This site posed a problem of mixed chemistry: a helix with exposed hydrophobic side chains and acidic groups among them, next to strands carrying basic, polar and aromatic residues. A binder had to cover the greasy surface while accommodating charges of both signs. The target was a Crp family transcriptional regulator from Lentilactobacillus senioris. All the complexes were modeled, so the structures and binding outcomes are predictions rather than measurements.

Target sequence: MELTLKQQNLLAKMQQQPEFSALSPSELTQIAEQTRLKNYQRGELLFDQGTPRNWFYFVVSGLVRLFHRNVDGLERFYAFRHRNGVLPLVGMLTNNDYAYVAEASTMVEVAAIPMSCYEQIVRANPAGLANLVRAMGEVIDLTENELQLMVTNNAKERLRQAIWFVAKQIGELDKKNQQVIINYPIAITEWAQISATSRETTSQVLQELKRQGQITYEQKCLTILNVDIDDWLSS

Starting binder sequence: NDDGRREVQRQARELLRQVKAFKRKVLNGERPTSRDFDDVFDAYNRVYDALDRYGREGRLTRRLRRALDRLYDYLEAVRRR

Structure prediction before any mutation:
């Protein structure tokens, strides 16, 4: 099959990622042949919790919010994904259904790959499988974050931890100004969910961090100020 | 209340230690042994037991249970590989 220029550019970006980098040219071509480009408006679901896990997604642009929804309708933050990230990683190879909700927080473009196509290829490629299992280790990082929140009694420290956690996922380092920019709007209610802190306390702590010159927070976009570059790069 | 919270936190710190050790092996390309899995699962079970015994309904408790469920699924996926 001959690939379009758009498909070629997509595969080049995908091949730079661990979930695809060990796949052969023929395996990548099989994926490209079955891949569909999709767009989502802010608020639309890429997938819903408990529905059949039929698609593997590569994010081309935009911000995706991942959360778990309780029976009472309450949302519990899990993670963000943006460009070059994949969805899902939780439940790959084992679960029939999506374990969480994926919602577009901005306009989002993704490459949607049939899950059966991707998993069949990876199961037959030992290096690809090893890379996928390593990428699924993100679950370990998320678990570490939750355990750390559980053992942190101080709300200000929980919010600092949450800010760092999100910044490592979707932040952009500005070495010249020693800052990290989270260039997506994240509301106070979202920071409260992420830090496991009430909205009122979260608002108070954000104002305190702003007064102390540790962050800016304008139009819901947070920037971390005075970042130790070596500490950022080594974490 | 304070005793129960402290016990959940104590078990959570132990699981955190075990999870970090397991992660280092996976990131270094090492194949985890049966003992590596047992150590993490033992710590996982102790946190879950502490949550069942002492955990109060709340934001952190529900989040931790979900994180434990995700950890379980991941460890099983790695083991079955």
């Amino acid at each position: 099959m001959e690939l379009t220029l758009k498909q070629q550019n997509l595969l080049a970006k995908m091949q730079q990622q661990p979930e695809f980098s060990a796949l052969s040219p023929s395996e990548l071509t099989q994926i490209a042949e079955q891949t569909r480009l999709k767009n989502y408006q802010r608020g639309e679901l890429l997938f819903d919790q408990g529905t059949p896990r039929n698609w593997f997604y590569f994010v081309v642009s935009g911000l995706v919010r991942l959360f778990h929804r309780n029976v009472d309708g309450l949302e519990r933050f899990y993670a963000f994904r943006h460009r070059n990230g994949v969805l899902p990683l939780v439940g790959m190879l084992t679960n029939n259904d999506y374990a969480y909700v994926a919602e577009a927080s901005t306009m989002v473009e993704v490459a949607a790959i049939p899950m059966s196509c991707y998993e069949q290829i990876v199961r037959a490629n030992p290096a690809g499988l090893a890379n996928l299992v390593r990428a699924m280790g993100e679950v370990i990082d998320l678990t570490e974050n939750e355990l750390q929140l559980m053992v942190t009694n101080n709300a200000k420290e929980r919010l600092r931890q949450a800010i760092w956690f999100v910044a490592k996922q979707i932040g952009e380092l500005d070495k010249k100004n020693q800052q990290v920019i989270i260039n997506y709007p994240i509301a106070i209610t979202e920071w409260a969910q992420i830090s496991a802190t009430s909205r009122e306390t979260t608002s108070q702590v954000l104002q305190e961090l702003k007064r102390q010159g540790q962050i800016t927070y304008e139009q819901k976009c947070l920037t971390i100020l005075n970042v130790d570059i070596d500490d950022w790069l080594s974490s | 209340n304070d005793d129960g919270r402290r016990e959940v936190q104590r078990q959570a710190r132990e699981l955190l230690r075990q999870v970090k050790a397991f992660k280092r092996k996976v990131l270094n390309g090492e194949r985890p042994t049966s003992r590596d899995f047992d150590d993490v699962f033992d710590a996982y079970n102790r946190v879950y037991d502490a949550l069942d015994r002492y955990g109060r309904e709340g934001r952190l408790t529900r989040r931790l249970r979900r994180a434990l469920d995700r950890l379980y699924d991941y460890l099983e996926a790695v083991r079955r590989r």

The 81-residue minibinder met the target mainly through its first and third helices. Each variant was made from, and compared with, the best binder so far, called the working design. Mutations always refer to the binder.

## Variant 1: K23Q/R63Q

Binder K23, on helix 1, lay against target I140 and formed salt bridges with D141 and E144. Binder R63, on helix 3, touched target R76, paired with E146 and hydrogen-bonded to the backbone of Q193 and I194. The model suggested that K23Q/R63Q severely hindered recognition of the target. No reliable binding pose emerged. Losing salt bridges on both helices was the likely cause, though neither mutation could be blamed alone.

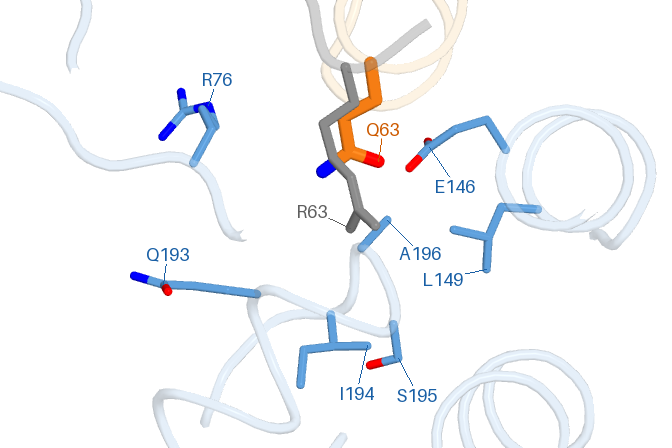
R63Q, with the old side chain in gray, the new one in orange, and target residues including R76, E146, Q193 and I194 in blue. In every panel, a dashed line is a polar contact in that particular model; the description keeps to bonds found in a majority of the models.

## Variant 2: K23R/R81Y

Binder K23 bridged to target D141 and E144, while the binder's terminal R81 rested on target V133. As I read the prediction, K23R/R81Y was a non-event for binding. The arginine kept target I140 and the D141 bridge, and the tyrosine lay across target L129, A130 and V133. Either positive side chain apparently served at position 23. Neither mutation was kept.

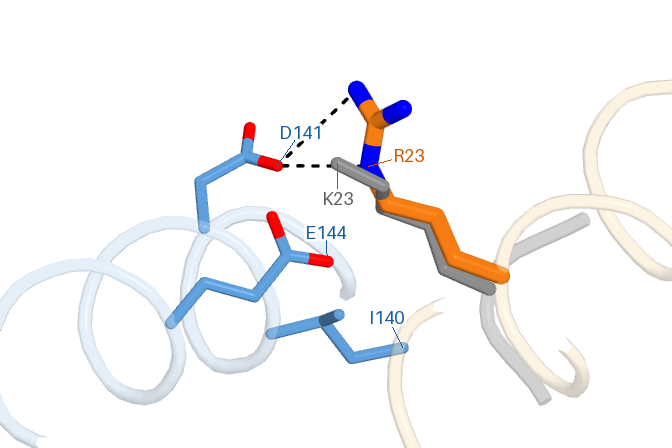
K23R beside target I140, D141 and E144.

## Variant 3: K20R

Here K20R was examined, replacing a helix 1 lysine that leaned on target E144. Predicted binding was essentially unaffected, and the lysine stayed. The arginine added a salt bridge to target E144 and a hydrogen bond to Q148, but these may only have repaid the cost of displacing water.

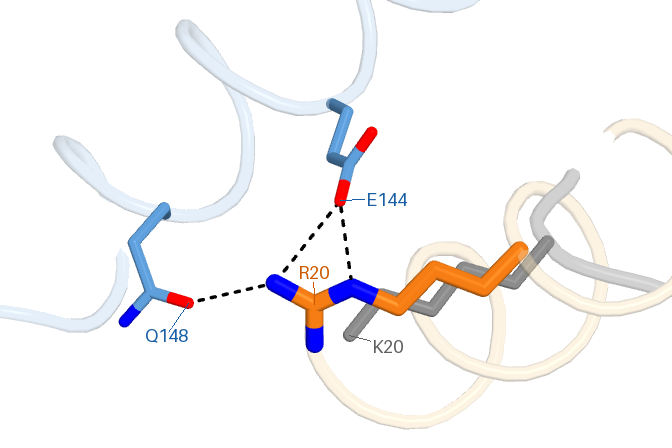
K20R with target E144 and Q148.

## Variant 4: R62D

Binder R62, on helix 3, held its positive charge close to that of target R76. With R62D applied, predicted binding was enhanced. The aspartate formed a salt bridge with target R76 and a hydrogen bond with N70. Turning repulsion into attraction probably explained the gain, even though binder L71 eased away from target T143. This became the working design.

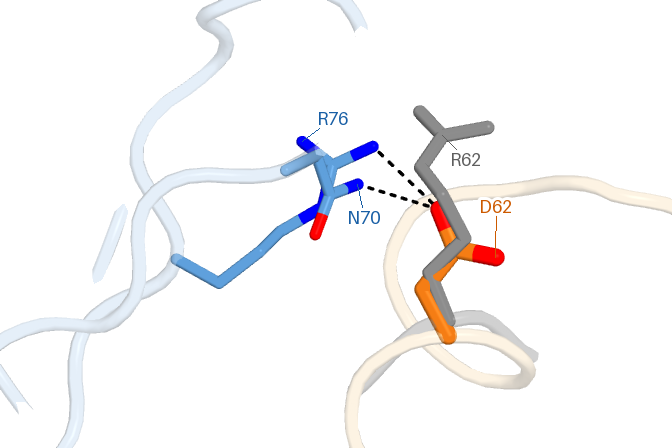
R62D with target N70 and R76.

## Variant 5: Y74L

Binder Y74, on helix 3, covered target M136, G137, V139 and I140. The model suggested that Y74L greatly hindered recognition. Leucine kept the other neighbors but missed target G137, and several contacts shifted elsewhere. Glycine leaves a shallow hollow on a helix, which a broad ring probably covered better than a short, branched chain. The tyrosine stayed.

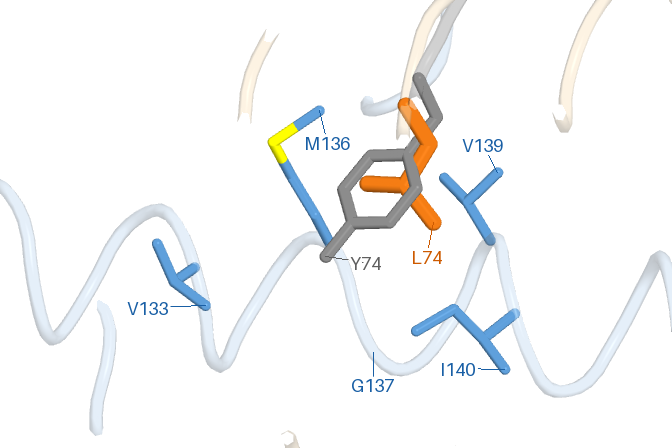
Y74L against target V133, M136, G137, V139 and I140.

## Variant 6: K23D/L71Y

Binder K23 paired with target D141 and E144, whereas binder L71 only grazed target V139 and T143. To my eye, K23D/L71Y was a heavy predicted loss for binding. The binder could no longer be placed with confidence. Aspartate would have faced two like charges, and tyrosine might have crowded the target helix, but the two effects could not be separated.

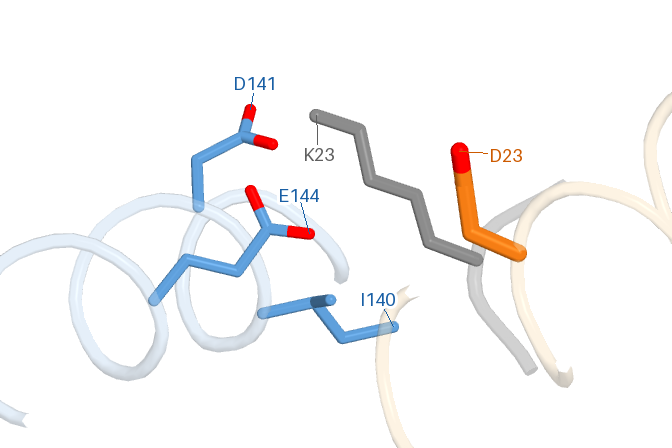
K23D near target I140, D141 and E144, with the variant laid onto the earlier design's pose.

## Variant 7: K20D/D62L

K20D/D62L changed the lysine resting on target E144 and the aspartate bonded to target N70 and R76. Computed binding was diminished, and the pair was dropped. Binder D20 put a negative charge beside target E144, while the leucine scarcely reached the aspartate's former partners. The new repulsion, the lost bonds or both could have been responsible.

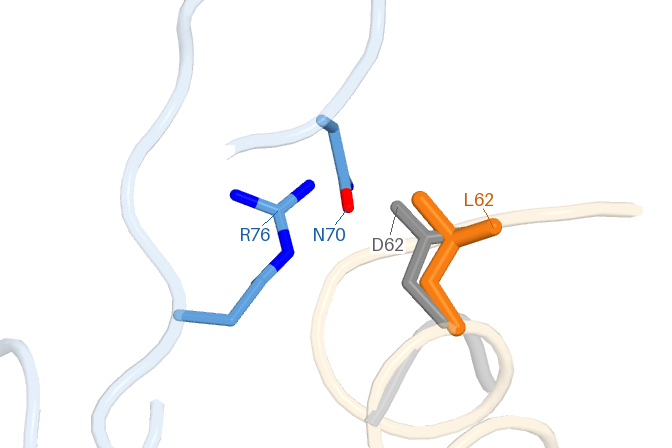
D62L beside target N70 and R76.

## Variant 8: A12Y/R13V

On helix 1, binder A12 brushed target L147, M150 and V151, and binder R13 lay on target V151. With A12Y/R13V applied, binding was predicted to be maintained. The pose changed, however: the tyrosine met target I140 and L147 and hydrogen-bonded to T143, while the valine had no lasting partner. The binder seemed to have exchanged one fit for a comparable one, and the variant was set aside.

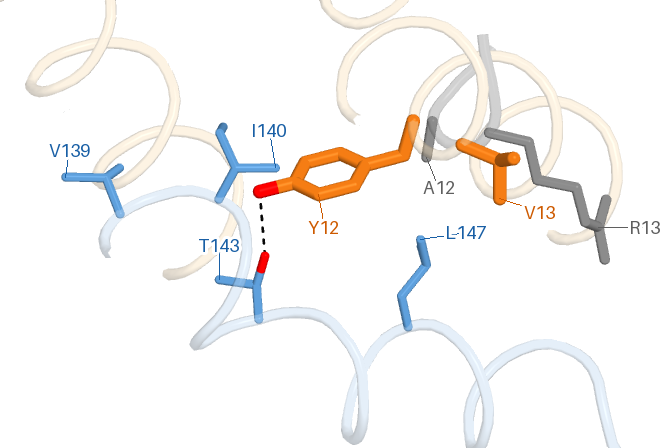
A12Y/R13V with target V139, I140, T143 and L147, the old binder laid onto the new pose.

## Variant 9: R5Y/L27K

Near opposite ends of helix 1, binder R5 hydrogen-bonded to target N153 and binder L27 made no consistent contact. The model suggested that R5Y/L27K enhanced recognition. The tyrosine settled on target M150, and the lysine hydrogen-bonded to the backbone of target S234. Binder L71 also regained target T143, while binder Q9 left target V151. Either mutation might have steadied the helix on the target, and both entered the working design.

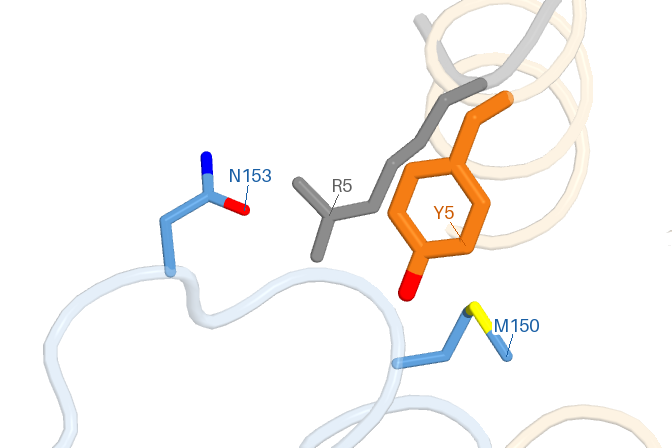
R5Y with target M150 and N153.

## Variant 10: Y5H/K27R

Binder Y5 now sat on target M150, and binder K27 reached target S234. The way I saw the prediction, Y5H/K27R made no real difference to binding. The histidine only skimmed target M150 and N153, while the arginine formed a salt bridge with target D141. The changes may have offset each other, or both may have mattered little. Neither was adopted.

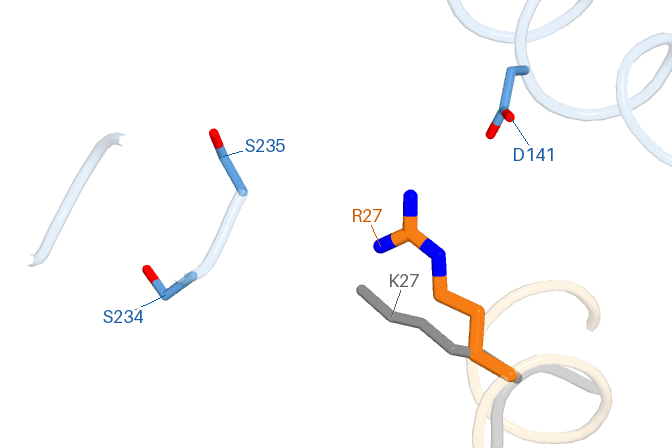
K27R near target D141, S234 and S235.

## Variant 11: Y5L/R81A

Here Y5L/R81A replaced the ring on target M150 and the arginine on target V133. Modeled binding was about the same, so the working design stood. The leucine found no stable contact, while the alanine still touched target V133. The ring at position 5 thus looked dispensable, although it was never tested alone.

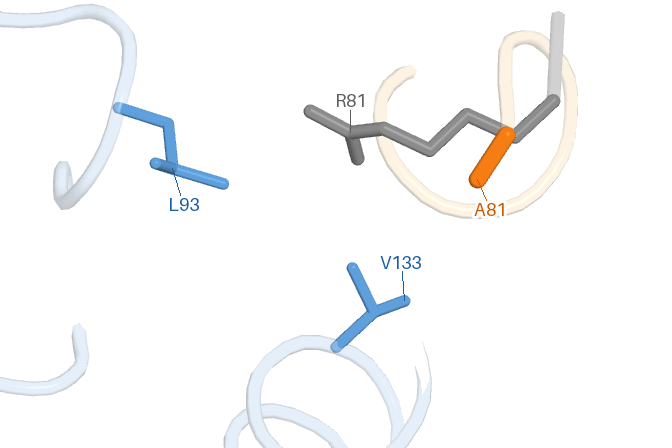
R81A with target L93 and V133.

## Variant 12: R66F

Binder R66, on helix 3, rested against H68 on a target strand. With R66F applied, binding was expected to be stronger. The phenylalanine nestled among target H68, Y78, A99 and Y100. Nearby, binder R63 gained packing and a backbone hydrogen bond with target F77, although binder R70 lost target Y78. This largely aromatic pocket probably suited a neutral ring better than a flexible cation. R66F joined the working design.

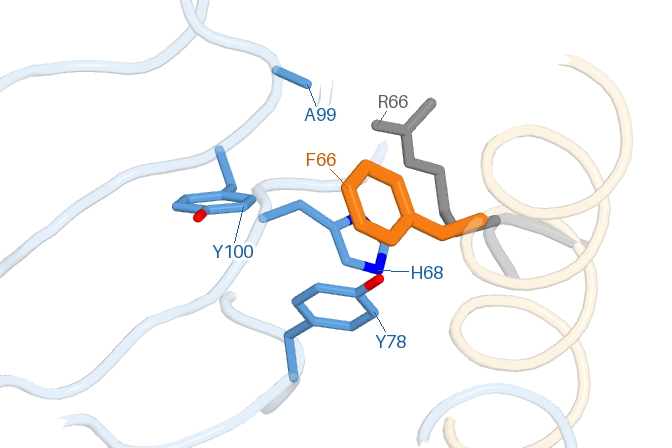
R66F among target H68, Y78, A99 and Y100.

## Variant 13: R59E/R70A

Along helix 3, binder R59 touched target R76 and A196, and binder R70 touched target V90 and A99. The model suggested that R59E/R70A did not appreciably affect recognition. The glutamate kept only target R76, without forming a salt bridge, and the alanine kept only target V90. An acid near that arginine apparently needed suitable geometry to help. The pair was not carried forward.

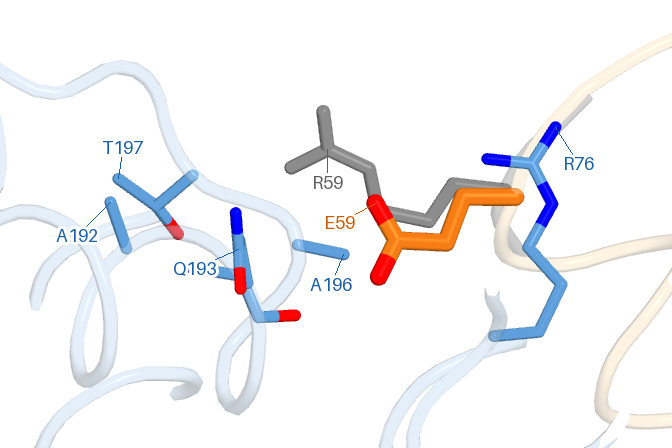
R59E near target R76, Q193 and A196.

## Variant 14: D73Q/Y74F

Binder D73 had no regular partner, while binder Y74 covered the patch around target G137 and hydrogen-bonded to the backbone of V133. On my reading of the model, D73Q/Y74F was neutral for binding. The glutamine hydrogen-bonded to target N95, and the phenylalanine lost the backbone bond but covered the whole patch. Taken with Y74L, this implied that the ring mattered more than the hydroxyl, though the glutamine could have compensated. Neither was retained.

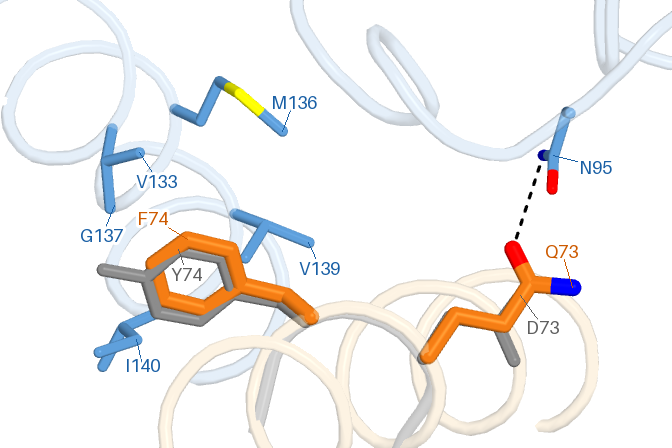
D73Q/Y74F with target N95, V133, M136, G137, V139 and I140.

## Variant 15: R70A

R70A was examined alone, trimming the side chain that lay on target V90 and A99. Predicted binding was practically unchanged. The alanine still reached target V90, so the arginine's length and charge seemed to contribute little. The working design stayed as it was.

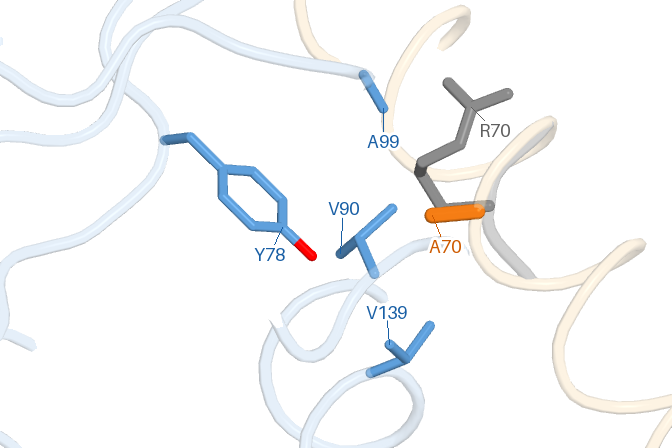
R70A with target Y78, V90, A99 and V139.

## Variant 16: D62R/F66R

Binder D62 bonded to target N70 and R76, and binder F66 occupied the pocket beside target H68. With D62R/F66R applied, computed binding was sharply reduced. Both restored arginines sat near the positive charge of target R76. Binder R66 hydrogen-bonded to target H68 and N70 but gave up Y78, A99 and Y100. Repulsion and lost packing probably combined, in keeping with the earlier single mutations, and the variant was discarded.

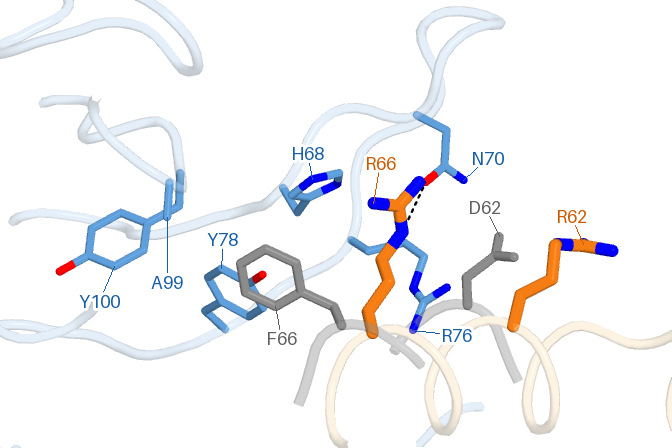
D62R/F66R among target H68, N70, R76, Y78, A99 and Y100.

## Variant 17: R59A

Binder R59 lay against target R76 and A196. The model suggested that R59A left recognition about the same. The alanine kept target R76 and lost A196, while binder L60 slipped off target M150. Since glutamate had also been tolerated here, this side chain was probably peripheral. The mutation was not kept.

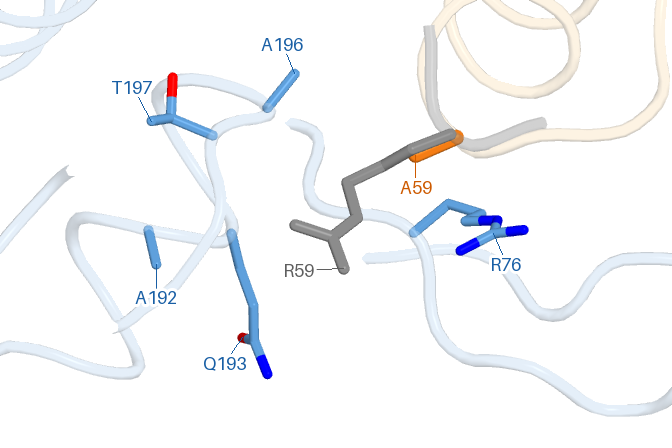
R59A near target R76, Q193 and A196.

## The resulting design

The best design overall was variant 12, which carried R5Y/L27K/R62D/R66F. It was predicted to bind far better than the starting binder, with a confidently modeled interface.

Final sequence: NDDGYREVQRQARELLRQVKAFKRKVKNGERPTSRDFDDVFDAYNRVYDALDRYGREGRLTDRLRFALDRLYDYLEAVRRR

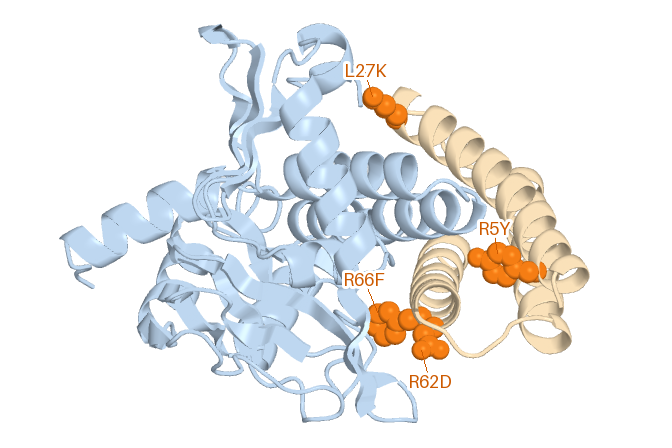
The whole final complex, with the target in pale blue, the binder in pale orange and the side chains changed by R5Y/L27K/R62D/R66F as orange spheres.

## What this target wants

The predictions favored three features on binder helix 3 most clearly: an aspartate at 62 to meet target R76 and N70, a phenylalanine at 66 for the pocket of target H68, Y78, A99 and Y100, and an aromatic ring at 74 over target G137 and its hydrophobic neighbors.

They also favored positive residues facing the target's acids, with lysine or arginine at binder position 23 near target D141 and E144, and arginine at 63 near target E146. That evidence came from paired mutations, as did the support for Y5 with K27 on the binder. Binder V8, L15, L16, L60 and L64 covered the hydrophobic stretch around target L147 and M150 but were never varied. Binder positions 59, 70 and 81 tolerated alanine.

The changes to avoid, by these predictions, were arginines at binder positions 62 and 66, leucine at 74, and probably acids at 20 or 23. Added contacts alone often left predicted binding unchanged, and the clearest gains came from matching the local charge and placing a ring in the aromatic pocket.